User: A phenylalanine lies amid aliphatic and acidic side chains on a helical surface of my target, a DUF1707 domain-containing protein from Dactylosporangium. What does this site want from a minibinder?

Target: MVGMSMDRPDMRISDAERELVVAQLNAAVAEGRLTLAEFEERVDGVLRSRTYGEVEPYVGDLPQSGPVAAPEQLEIRNQSSSLKRVGRWTVPRRLLISTRAGSVKLDFTDAQFTTQLVEVRLEARSSSIDLVLPRGATADIDSIAPHASSLKQKVPAAYDAPGSGVVFRISGEVRSSSVRVRYQRRFWRWRW

Starting binder: DRNPTPAEKREAERLSQEFVRTGDMEYVRRYFRILEQVSNKEARILYVARMTAAFKEYIRLSN

The predicted pose of the binder on its target:
Amino acid sequence: MVGMSMDRPDMRISDAERELVVAQLNAAVAEGRLTLAEFEERVDGVLRSRTYGEVEPYVGDLPQSGPVAAPEQLEIRNQSSSLKRVGRWTVPRRLLISTRAGSVKLDFTDAQFTTQLVEVRLEARSSSIDLVLPRGATADIDSIAPHASSLKQKVPAAYDAPGSGVVFRISGEVRSSSVRVRYQRRFWRWRW
Amino acid sequence: DRNPTPAEKREAERLSQEFVRTGDMEYVRRYFRILEQVSNKEARILYVARMTAAFKEYIRLSN
């Protein structure tokens, strides 16, 4: 677990760390390391736990998330193309998005986060960017420098709605582009 | 490989929503009892992931 220390068993875990632990347990089910009954019991225990020491028995016999630690930074380069990222992907602390004459859609609703703060840097020209955030997430787009561009934020700003959700700090330069930051709309195949 | 029926899908969605609203693990137990009746592995993985998202939403809302 990134950022968690077992040298301090009495230290309280954060809500973000608790979410990472639940994601670790989910991966263990998908890999066949846990049954459904074991997953239920361990999640119940994690939700009741307050410290690193209390969480350890529920995850100590499992590998940390994935076979390779997520990179600290991810670059997405797009030219004259339609690029979409959806599903379960690992989101590092920093995302760099460079796009020219194209479209980029990043769907974070099923993503695995390594931090509570995700820094997104945009370098866009003649492009459309659609960032779909999970419910509870907030965003700060004040550091984007727009030039002949449309910026639409349809999620609460971090400073207006403080909470435990992931915060997206979005910066960079956009030219002749559109940027939208929003929550997922309901689809029957996802909401049953 | 048995998939969940439409009624089972509606009940699973209802149970996950009730868990997010209440934090009551009884809804989670009922949810997983439905999944035990489902033998299709891809469907089971999908529904475990949906309940995982519900746990994350509950954690975020309970500050």

Reply: That residue is target F39, which forms a nonpolar patch with V22, V29, L36, V43 and L47, bordered by D15, E19, E40 and D44. The binder covers it with its second and third helices. Every structure and change in binding described here is computed rather than measured.

User: What does the binder mutation K9G do?

Reply: K9G is predicted to be harmful. Binder K9, in helix 1, has no lasting target contact, yet the variant cannot be placed reliably. Glycine may destabilize the helix.

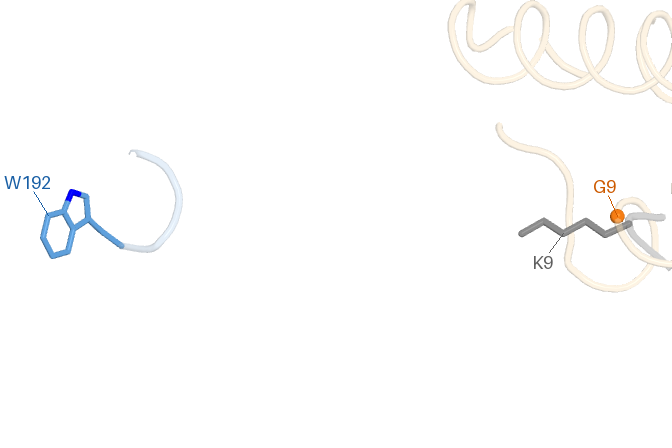
K9G, with the old side chain gray, the new residue orange and target W192 blue. These views use one predicted model apiece and draw its polar contacts as dashes; the text follows the consensus of the predictions, so the two can differ.

User: And E13Y, in the same helix?

Reply: E13Y is predicted to be harmless, with no gain, so the start remains the running best. Neither side chain steadily engages the target, although the binder shifts and its R44 leaves target L36.

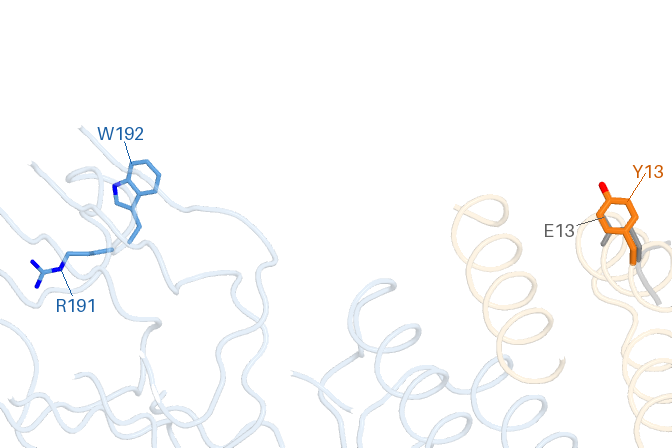
E13Y with target R191 and W192.

User: How does M25K fare in helix 2?

Reply: The modelled interaction gets weaker. Binder M25 rests against target D44, while the lysine variant has no dependable placement. Despite the nearby acid, this position seems to prefer methionine's nonpolar chain to a positive charge.

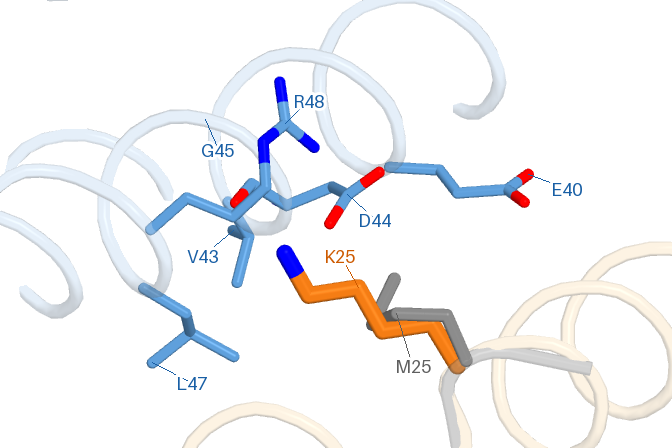
M25K laid onto the earlier pose, with target E40, V43, D44 and L47.

User: What about F32K?

Reply: F32K is expected to hurt. The binder's ring, on helix 2, lies against target F39 and E40; with lysine, the arrangement becomes uncertain. Burying a charge beside target F39 is probably costly.

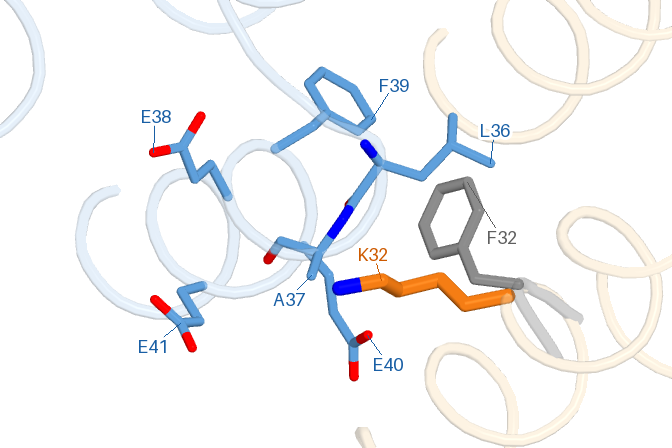
F32K laid onto the earlier pose, with target L36, F39 and E40.

User: What happens with F55I in helix 3?

Reply: The modelled interaction gets much stronger, making this the running best. Isoleucine keeps the ring's contacts with target V22, V43 and L47, dropping F39 in this round. The binder shifts: its F19 reaches target L47, its M25 meets target V43, and its R29 forms a salt bridge with target E40. The smaller side chain may let the helices settle more snugly.

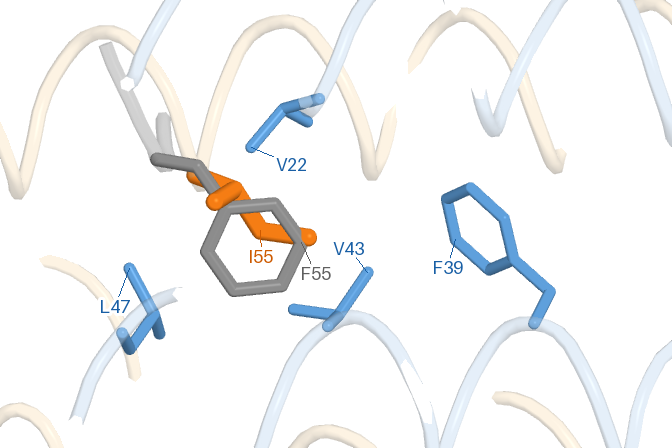
F55I with target V22, F39, V43 and L47.

User: On that background, what does I59H do?

Reply: It is predicted to be very harmful. Binder I59, on helix 3, nestles among target D15, R18, E19 and L47, and histidine leaves no trustworthy arrangement. A polar ring probably fits poorly against the leucine and the carbon stems of those charged residues.

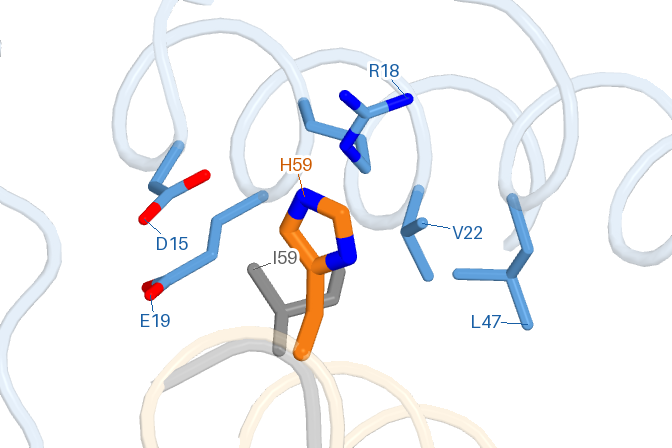
I59H laid onto the earlier pose, with target D15, R18, E19 and L47.

User: And N63K, at the binder's tail?

Reply: The modelled interaction is about unchanged, and the mutation is not kept. Binder N63 only grazes target D15 in the running best. Lysine leans on it more fully as the binder shifts, but that contact apparently adds little.

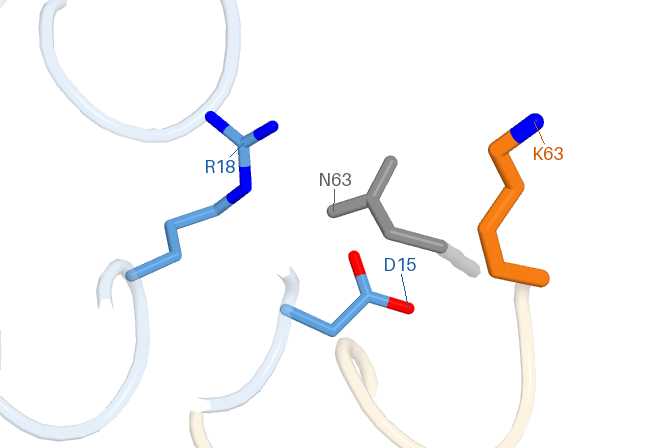
N63K with target D15 and R18.

User: What comes of F19I?

Reply: F19I is expected to hurt badly. Binder F19 reaches from helix 1 to target L47, whereas the isoleucine variant cannot be positioned with confidence. The ring may supply needed reach, support the binder's fold, or both.

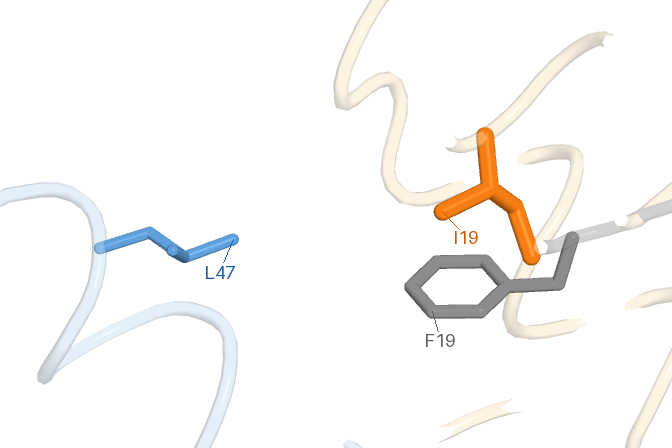
F19I with target L47.

User: Back at position 25, what about M25D?

Reply: The modelled interaction gets far weaker. Methionine touches target V43 and D44, and aspartate leaves the complex poorly defined. As with lysine, lost nonpolar packing is a likely cause, perhaps compounded here by repulsion from target D44.

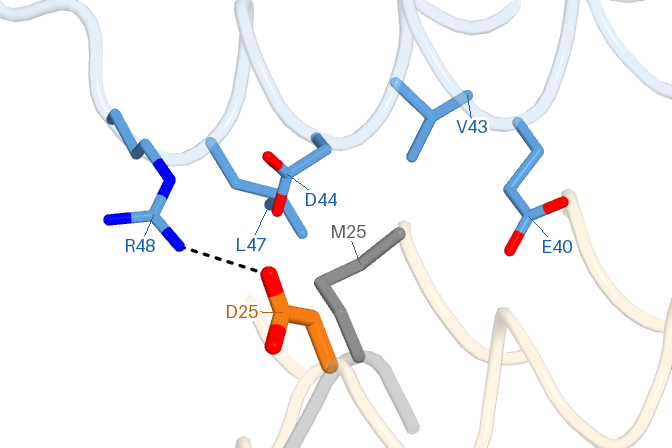
M25D with target E40, V43, D44 and L47.

User: How does V48M do in helix 3?

Reply: V48M is predicted to be harmful. Valine meets target V29 and F39, and methionine adds N26 and L36. Elsewhere, binder F32 gains target L36 and binder Y58 gains target L47, but binder F19 and I55 lose that leucine, and binder I45 loses target A30. Extra bulk here seems to disturb the wider fit.

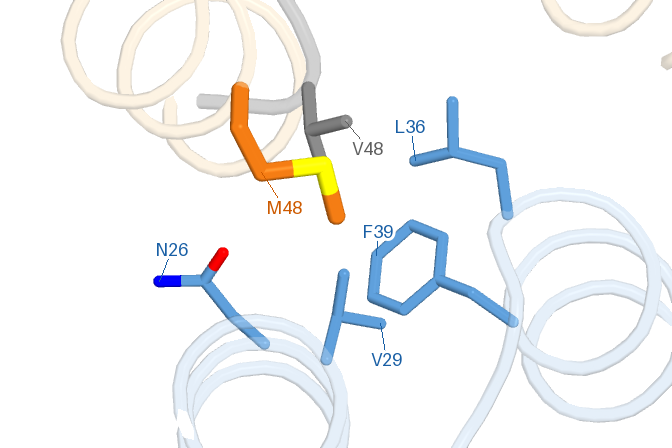
V48M with target N26, V29, L36 and F39.

User: And F32Y?

Reply: This mutation is expected to hurt a great deal. Phenylalanine sits against target F39 and E40, but adding a hydroxyl leaves the binder without a reliable placement. The spot may tolerate neither extra polarity nor a longer rigid side chain.

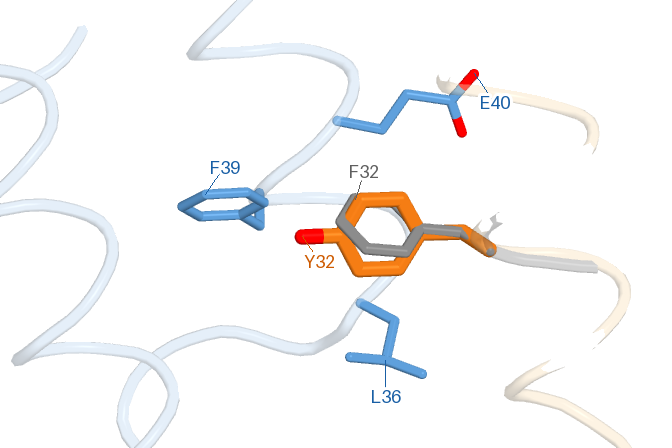
F32Y laid onto the earlier pose, with target L36, F39 and E40.

User: What does L46E do?

Reply: L46E is predicted to be helpful and joins F55I in the running best. Neither residue at this helix 3 position holds a target contact, and binder F19 loses touch with target L47, so the contacts do not explain the gain.

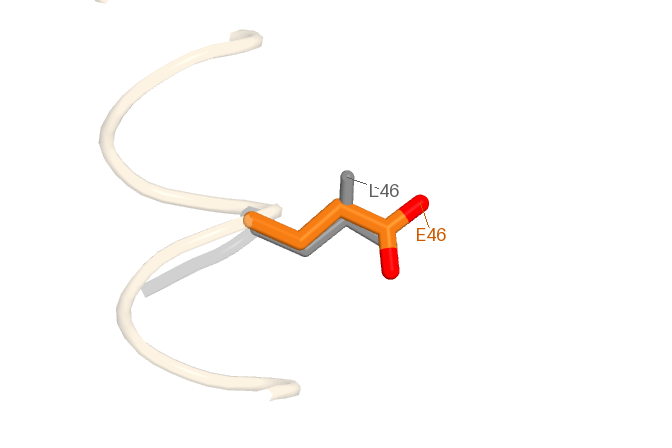
L46E, with no target residue close enough to draw.

User: What about M25L?

Reply: With M25L, the modelled interaction gets much weaker. Leucine keeps the contact with target D44 but loses V43. Being nonpolar is apparently not enough: methionine's long, flexible chain may be what reaches the valine.

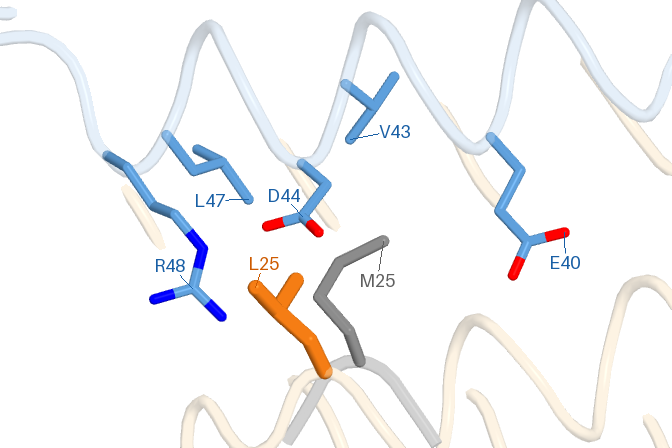
M25L with target E40, V43, D44 and L47.

User: How does F32M turn out?

Reply: F32M is expected to help, and it is carried forward. Methionine stays against target F39 while exchanging E40 for L36. A flexible nonpolar chain plausibly follows this patch better than a ring, without lysine's charge or tyrosine's hydroxyl.

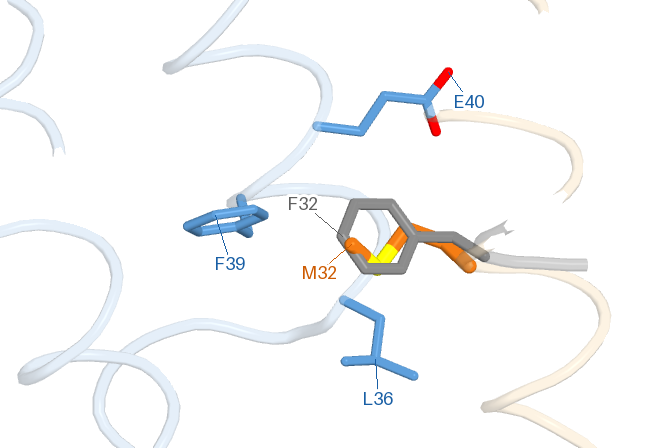
F32M with target L36, F39 and E40.

User: And L35Y in helix 2?

Reply: L35Y is predicted to be very harmful. Both side chains only brush target L36, so the contacts offer no explanation. Tyrosine might disrupt the binder's own packing.

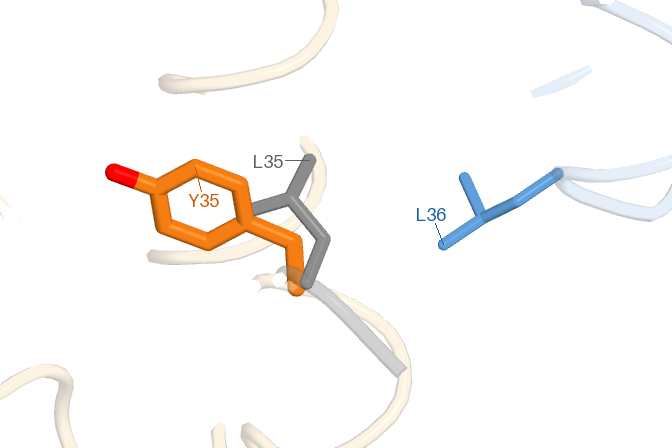
L35Y, with the old binder laid onto the new pose beside target L36.

User: Which design comes out best, and what does it teach?

Reply: The best is F32M/L46E/F55I, with a confidently modelled interface and a predicted interaction far stronger than the start's.

Its sequence: DRNPTPAEKREAERLSQEFVRTGDMEYVRRYMRILEQVSNKEARIEYVARMTAAIKEYIRLSN

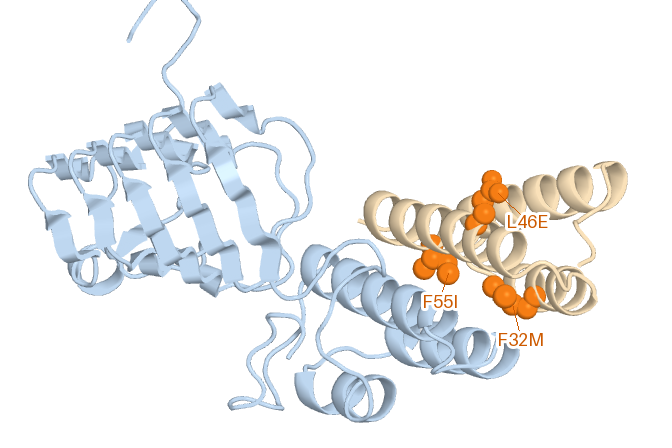
The whole final complex, with the target pale blue, the binder pale orange and the F32M/L46E/F55I side chains as orange spheres.

The predictions favor closely fitted nonpolar side chains. On binder helix 2, that means methionine at 25 against target V43 and D44, and methionine at 32 against target L36 and F39. On helix 3, it means a compact valine at 48 against target V29 and F39, isoleucine at 55 against target V22, F39, V43 and L47, and isoleucine at 59 between target L47 and the charged rim.

They also favor keeping binder F19, which meets target L47 again in the final model, along with binder L35 and glutamate at 46. At the edge, binder R60 forms a salt bridge with target E19, though no round tests it, and position 63 accepts asparagine or lysine.

The changes they disfavor in the binder are charge or leucine at 25, lysine or tyrosine at 32, bulkier residues at 35, 48 and 55, histidine at 59, isoleucine at 19 and glycine at 9. Even beside the target's acids, nonpolar fit appears to count for more than added positive charge.